# Reading a nanobody interface on an AraC/XylS-type domain

The target was an HTH araC/xylS-type domain-containing protein from Paraglaciecola, possibly a single domain of it, and the binder was a nanobody (VHH).

Target sequence: MAKPKRFTAKQFTQQLDQVIDSLIEGKHVRPALIQTDVQIRDIAQAFAVNSATLRRWCQEHTALSPRQYLAIYRMGQAKYLLRMGLKPSKVSQRLAFTEHKNFSSVFKRTTNNTPSQFIQNHNNQ

Starting nanobody: QVQLQESGGGLVQAGGSLRLSCAASGSTVSDYSVTWYRQAPGKQREWVATMLFNGFTAYASSVEGRFTLSRDNAKNTVYLQMNSLKPEDTAVYYCNLLDGGREYWGQGTQVTVSS

Co-folded model of the target and the binder:
Amino acid sequence: MAKPKRFTAKQFTQQLDQVIDSLIEGKHVRPALIQTDVQIRDIAQAFAVNSATLRRWCQEHTALSPRQYLAIYRMGQAKYLLRMGLKPSKVSQRLAFTEHKNFSSVFKRTTNNTPSQFIQNHNNQ
Amino acid sequence: QVQLQESGGGLVQAGGSLRLSCAASGSTVSDYSVTWYRQAPGKQREWVATMLFNGFTAYASSVEGRFTLSRDNAKNTVYLQMNSLKPEDTAVYYCNLLDGGREYWGQGTQVTVSS
Repeated sequence: MAKPKRFTAKQFTQQLDQVIDSLIEGKHVRPALIQTDVQIRDIAQAFAVNSATLRRWCQEHTALSPRQYLAIYRMGQAKYLLRMGLKPSKVSQRLAFTEHKNFSSVFKRTTNNTPSQFIQNHNNQ
Repeated sequence: QVQLQESGGGLVQAGGSLRLSCAASGSTVSDYSVTWYRQAPGKQREWVATMLFNGFTAYASSVEGRFTLSRDNAKNTVYLQMNSLKPEDTAVYYCNLLDGGREYWGQGTQVTVSS
């Protein structure tokens, strides 16, 4: 059993964000990978730990599971892209969601708005 | 030495709003993941919401759409805006700063929502 690596919350989240970005970018470079969602095991592999260790680290630094973190991170990126004017279907593709319906459901669960509602709220600001 | 002070609790009618504050001293609040928990009498402590270091937020399904986190770095404070309050939101609310196995807690602030 590998000893836990000590991170600050800042160090951990920065490295985790970079790993997630790299995995999403890899799906664009290799179109065959676009049909698979980003997997927790791939994130854990990038940290050179097993999924149980990654789950423990996420809980310790963020109070979230890796699955929750991934969803929140991708939704933060999604909000940015929607504000830049990309249509919801294009945002779903760019962030490597396997289906647009899955994107809309996750977006609503994490932000309490559909992508369309978010765009309308942004335009009314 | 890190210290946290919650404030903003009180008695409010159902449908009302409150804004809780978690003010930190002895540290920079933006260097931590900041989490709100709540505990009603006779119940286990319940996760409410987390603000990650990068500013992204997550909410429990029971409060999503009604509660909003924000952060004011100049005041070193995290806020929990609570709208459309329900009697089931009645609890002592605690803020927590989390940094890799180190936890800092406030004393809690009481929120009471009457029907």

All structures and binding outcomes here were predicted from models of the complex, and none was measured. Numbering runs sequentially along each chain and follows no antibody scheme.

The site was mostly helical. It included target A9, K10, T13 and D17, the stretch from Q59 to H61 running on through T62 into loop residues A63 and L64, a helical face bearing Y69, I72, Y73, G76 and Q77, and a patch from T110 to N112.

At the start, the binder's CDR2 reached from target K10 and D17 across to L64 and the Y69 helix. CDR1 hydrogen-bonded to the backbone of target H61, while CDR3 lay along E60 to A63 and bonded to the backbone of A9. Binder framework residues W47 and E64 touched target L64 and T110, respectively.

Each design was compared with the parent sequence, meaning the best one up to that point. Substitutions always refer to the binder.

## 1. L52R

L52R was predicted to bind far worse than the starting sequence. In CDR2, L52 had rested against target T62, L64 and Y69, a largely nonpolar surface. With arginine, the model could not place the binder reliably. A long, charged side chain probably suited this spot poorly, since burying a charge means stripping away its water.

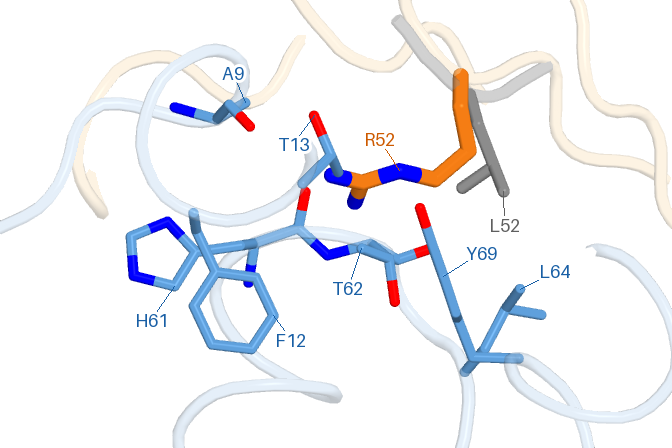
L52R laid onto the parent's pose near target T62, L64 and Y69, with the old side chain in gray, the new one in orange and target residues in blue. Dashes in these pictures mark polar contacts in a single prediction; the text goes by what most predictions agree on, which may be fewer bonds.

## 2. D99H

D99H came out far behind in the prediction. The CDR3 aspartate had hydrogen-bonded to the backbone of target A9, and the histidine variant gave no dependable complex. A bulkier ring may have been unable to reproduce the geometry of that short polar link.

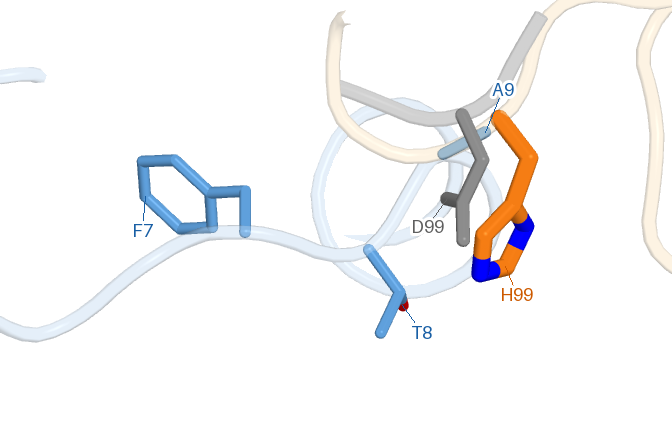
D99H beside target F7, T8 and A9.

## 3. D31E

D31E left predicted binding essentially unchanged. Both acids only grazed target A9 and K10 from CDR1. Glutamate kept the charge and added reach, but found no new partner, so the parent sequence stayed.

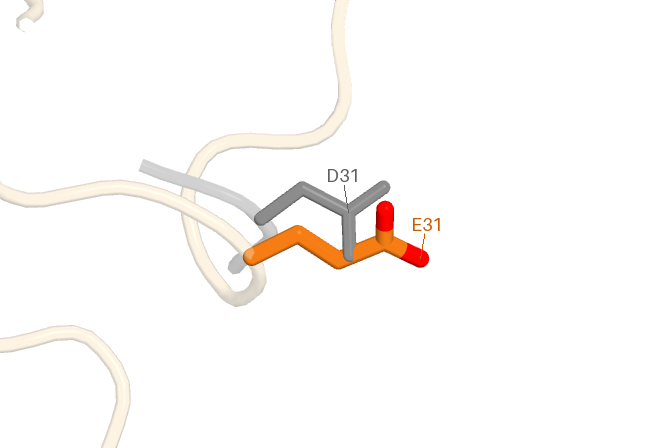
D31E, with no target residue near enough to be drawn.

## 4. F56N

F56N performed about as well as the parent sequence in silico and was not kept. The CDR2 phenylalanine had covered target I72, Y73 and G76, whereas asparagine met only I72. The contacts do not explain why giving up that coverage cost so little.

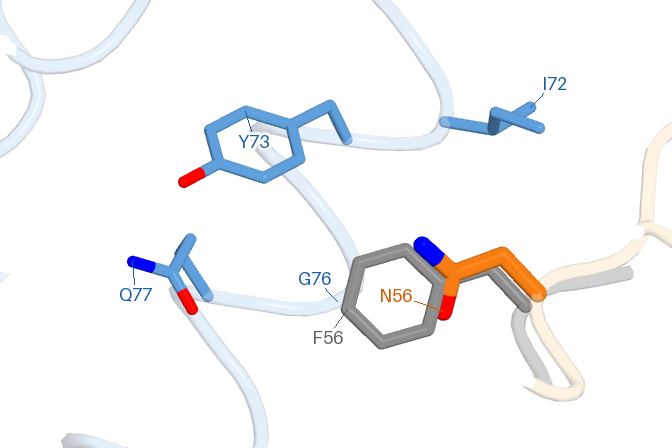
F56N near target I72, Y73, G76 and Q77.

## 5. F56S

With F56S, the prediction was again level. Serine merely brushed target I72, leaving the rest of the ring's footprint bare. Elsewhere, binder S33 gained contact with target T62, and binder T50 replaced L52 against target L64. This resettling may have offset the loss. The starting sequence remained the parent.

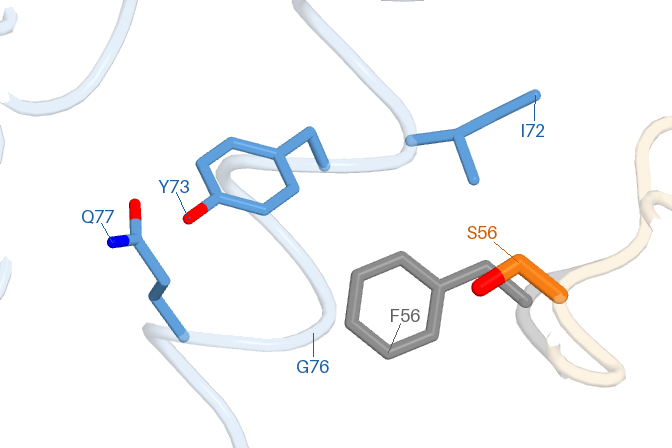
F56S alongside target I72, Y73, G76 and Q77.

## 6. L52M + A58V

Together, L52M + A58V were expected to hurt binding badly. Both CDR2 positions had contacted target L64, with binder L52 also meeting target T62 and Y69, and binder A58 meeting target I72. No trustworthy pose emerged. Both replacements were nonpolar, which suggests a problem of shape or crowding, though neither could be blamed individually.

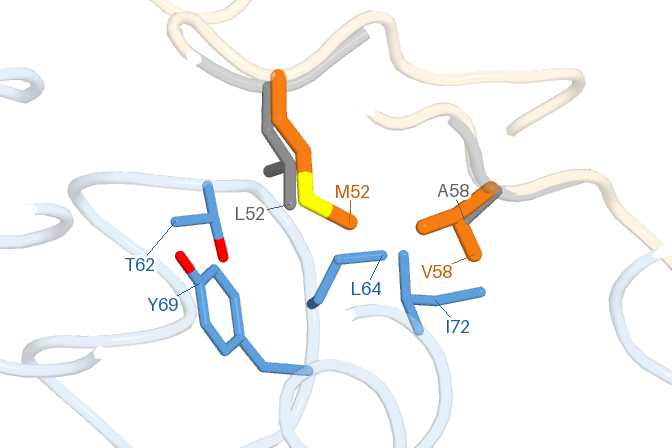
L52M + A58V overlaid on the parent's pose, with target T62, L64, Y69 and I72.

## 7. A58G

A58G came out far ahead in the prediction and became the parent sequence. Alanine had sat against target L64 and I72, while glycine hardly reached I72. Its neighbors rearranged: binder L52 left target L64 and took over I72 from binder F56, binder T50 met target L64, and binder S33 met target T62.

Removing a methyl group may have let CDR2 settle more comfortably, or glycine's backbone freedom may have helped. A residue can matter through the room it leaves for others.

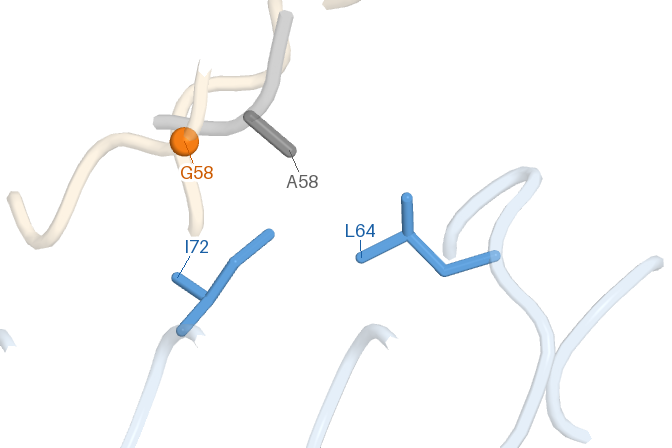
A58G next to target L64 and I72.

## 8. F56S + L98F

F56S + L98F underperformed heavily in silico. In the parent sequence, binder F56 now lay on target Y73, G76 and Q77, and L98 in CDR3 lay on target H61, T62 and A63. The variant could not be docked with confidence. F56S had been harmless earlier, but that was before A58G, so either substitution could have been responsible.

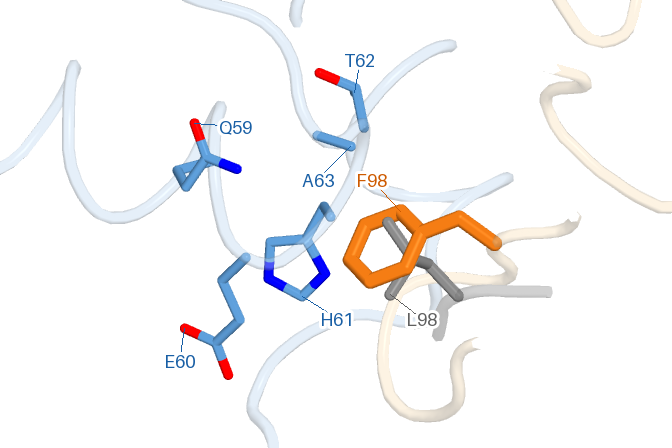
L98F beside target Q59 to A63.

## 9. S33T + D99N

S33T + D99N made no appreciable difference to predicted binding, and the pair was not carried forward. Like serine, T33 in CDR1 bonded to the backbone of target H61 and touched T62. Like aspartate, binder N99 bonded to the backbone of target A9 and leaned on that residue. Set beside D99H, this suggested that position 99 depended more on compact shape and hydrogen bonding than on negative charge.

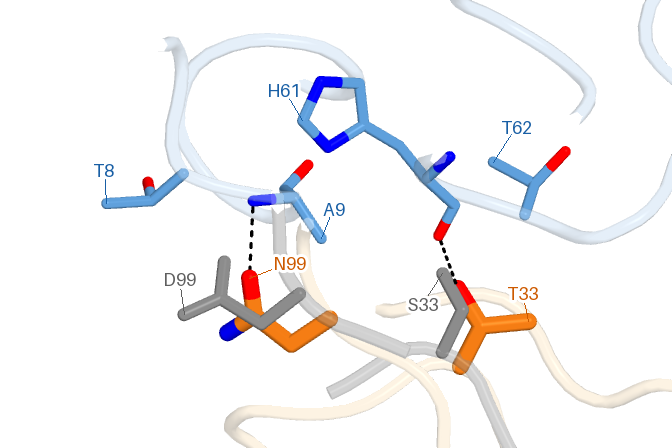
S33T + D99N with target T8, A9, H61 and T62.

## 10. L52N + F53L

L52N + F53L was predicted to impair binding severely. Binder L52 had been nestled against target Y69 and I72, and binder F53 against target K10 and T13. The model found no convincing arrangement for the variant. A polar amide on a nonpolar patch was a plausible cause, but the simultaneous loss of the ring prevented a firm assignment.

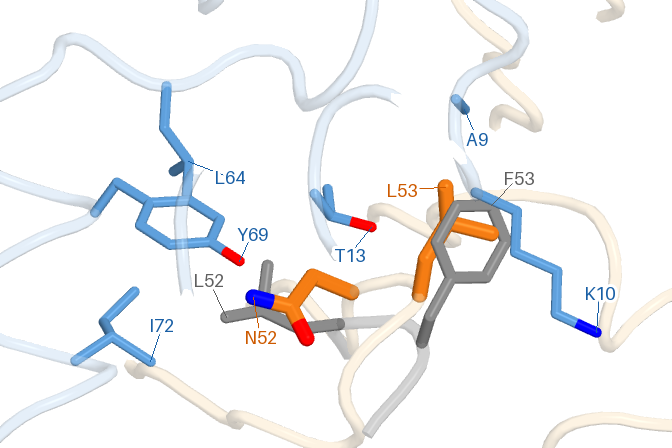
L52N + F53L laid onto the parent's pose among target A9, K10, T13, L64, Y69 and I72.

## 11. T50S

T50S outperformed the parent sequence in silico and was kept alongside A58G. Serine preserved this CDR2 position's contact with target L64. Binder L52 additionally reached target Y73, and binder E64 gained target T111, although binder N54 lost its hydrogen bond to target D17. As at position 58, shedding a methyl group near target L64 may have allowed a better overall fit.

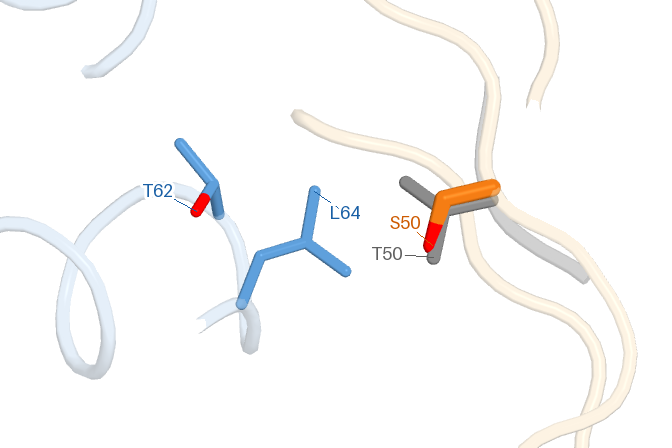
T50S near target T62 and L64.

## 12. F53S + L98K

F53S + L98K was predicted to improve binding, and both substitutions joined the parent sequence. Binder F53 had spread over target A9, K10 and T13, whereas serine hydrogen-bonded to T13. Binder L98 had lain along target E60 to A63. Lysine kept contact with E60 and A63 and bonded to the backbone of target Q59.

In CDR1, D31 and Y32 gained contact with target K10 and A9, respectively. Binder S33 lost its bond to target H61, and binder W47 left target L64. Polar side chains plausibly suited these partly polar surfaces, with lysine's charge complementing target E60, but the credit could not be divided between the two.

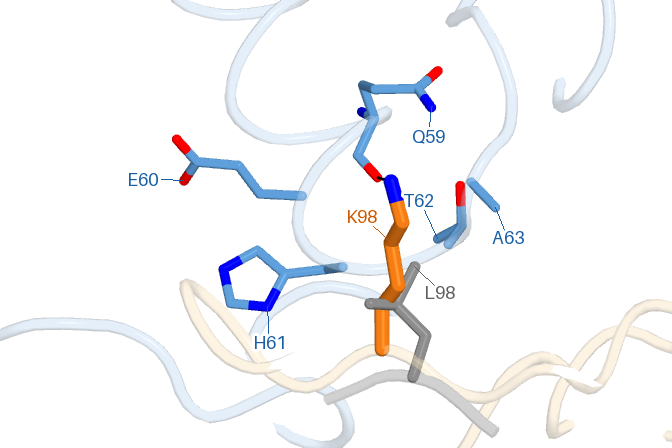
L98K alongside target Q59 to A63.

## 13. K98F

K98F came out behind in the prediction. Phenylalanine touched target E60, H61 and A63 but could not replace lysine's bond to the Q59 backbone. The hydrogen bonds from binder D99 to target A9 and from binder G100 to target H61 also disappeared. The ring seems to have disturbed the seating of CDR3. This favored lysine over phenylalanine, without isolating its advantage over the original leucine.

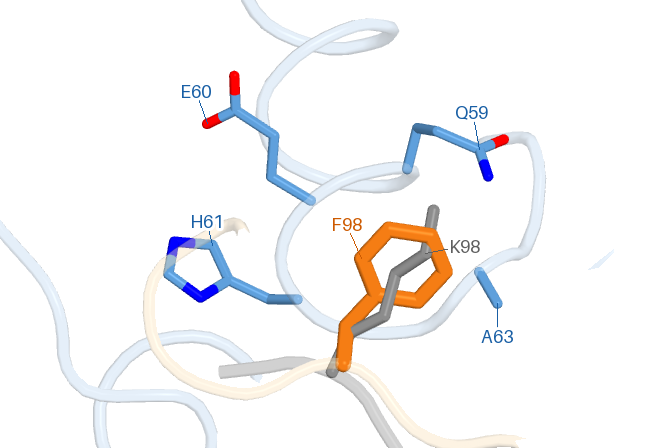
K98F with target Q59, E60, H61 and A63.

## 14. T35P + G58S

T35P + G58S was predicted to bind much worse. Binder T35 in CDR1 had skimmed target T62 and A63, and proline skimmed only A63. Binder S58 pressed on target I72, which glycine had scarcely touched. Meanwhile, binder S50 lost target L64, and binder G100 lost its bond to target H61. Proline, which lacks a backbone NH, may have distorted the strand, or serine may have refilled useful space at position 58.

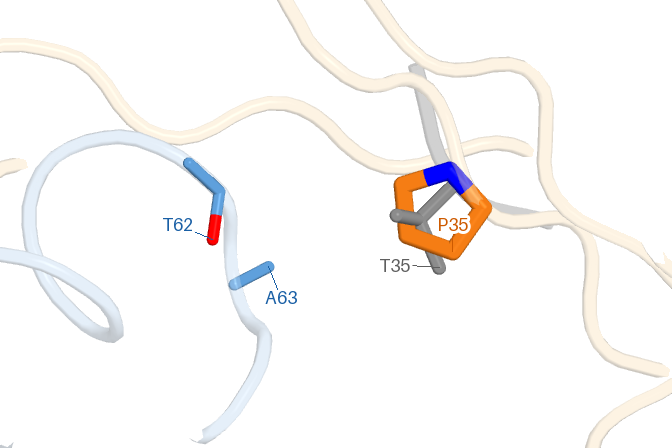
T35P beside target T62 and A63.

## 15. S33Q

S33Q fell far behind the parent sequence in the prediction. Serine had been tucked against target T62, and glutamine left the binder without a reliable pose. Since threonine had been tolerated here in design 9, the longer side chain was probably too large for the space.

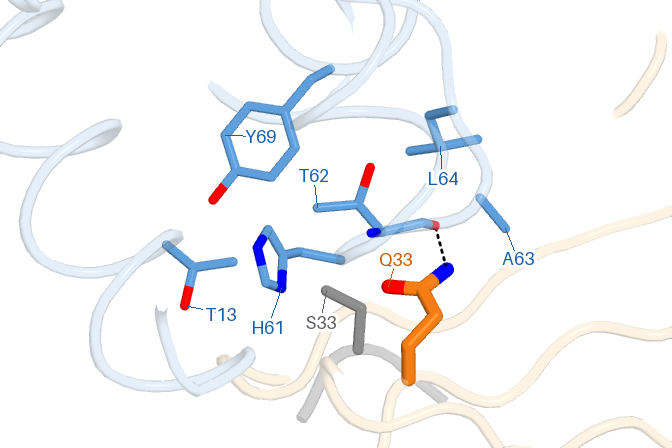
S33Q among target T13, H61 to L64, and Y69.

## 16. F56L

F56L was expected to hurt binding greatly. Leucine retained target Y73 and G76 but lost Q77, while binder W47 regained target L64. A flat ring may have fitted over the target's glycine better than a branched side chain, though these modest contact changes do not explain so large a drop. Asparagine and serine had been tolerated in the starting sequence, so any need for the ring apparently depended on the surrounding substitutions.

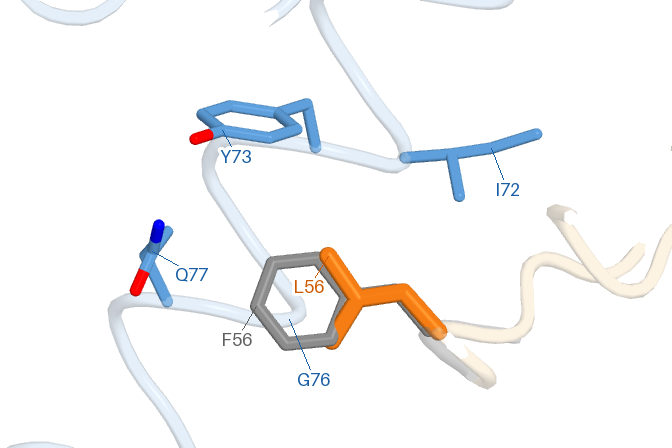
F56L against target I72, Y73, G76 and Q77.

## 17. L52D

L52D underperformed by a wide margin in silico. Leucine had fitted against target Y69, I72 and Y73, and aspartate yielded no credible complex. With both a positive and a negative replacement faring poorly, the likely lesson was that this patch favored a well-fitting nonpolar side chain.

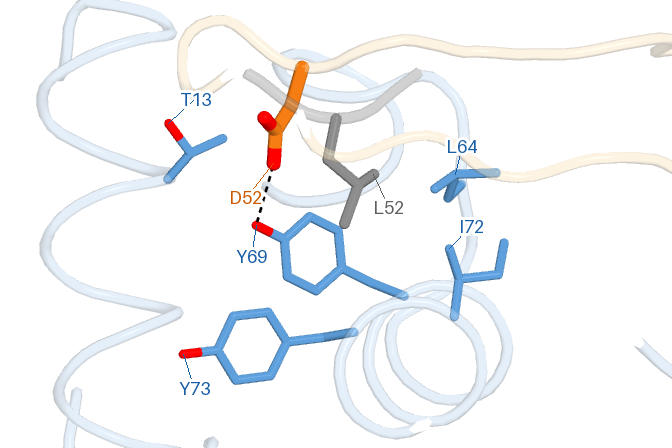
L52D near target T13, L64, Y69, I72 and Y73.

## What this target wants from a binder

Design 12 was the best overall. It carried T50S + F53S + A58G + L98K and was predicted to bind far better than the start, with a confidently modeled interface.

Final nanobody: QVQLQESGGGLVQAGGSLRLSCAASGSTVSDYSVTWYRQAPGKQREWVASMLSNGFTGYASSVEGRFTLSRDNAKNTVYLQMNSLKPEDTAVYYCNLKDGGREYWGQGTQVTVSS

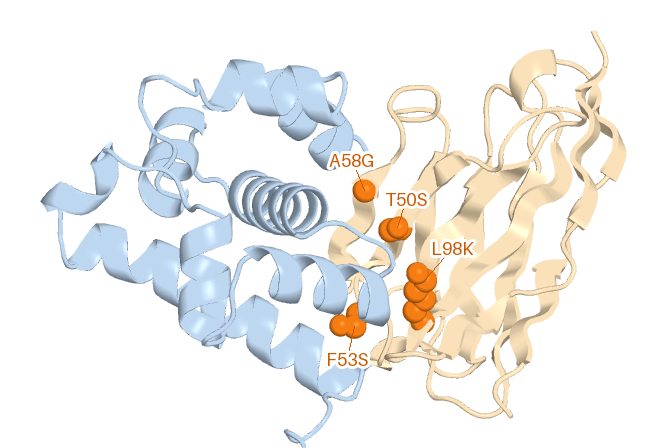
The final complex, with the target in pale blue, the binder in pale orange and side chains that differ from the start as orange spheres.

The predictions favored a nonpolar center in CDR2, with binder L52 against target Y69, I72 and Y73, and binder F56 over target Y73, G76 and Q77. Nearby they favored small residues: glycine at binder position 58, serine at 50 against target L64, and serine or threonine at 33 against target T62.

Around that center, the models favored polar links. Binder S53 bonded to target T13 and binder K98 to the target Q59 backbone, a gain established only as a pair. Position 99 suited aspartate, or apparently asparagine, for bonding to the backbone of target A9. In the final model, binder D31 also formed a salt bridge with target K10, while the backbones of binder G100 and E64 bonded to target E60 and H61 and to target N112, respectively.

The predictions argued against charge at binder position 52, glutamine at 33, histidine at 99, phenylalanine at 98 and, in the final setting, leucine at 56. Methionine or asparagine at 52, valine or serine at 58 and proline at 35 deserve caution, although each was tested only in a pair that fared poorly.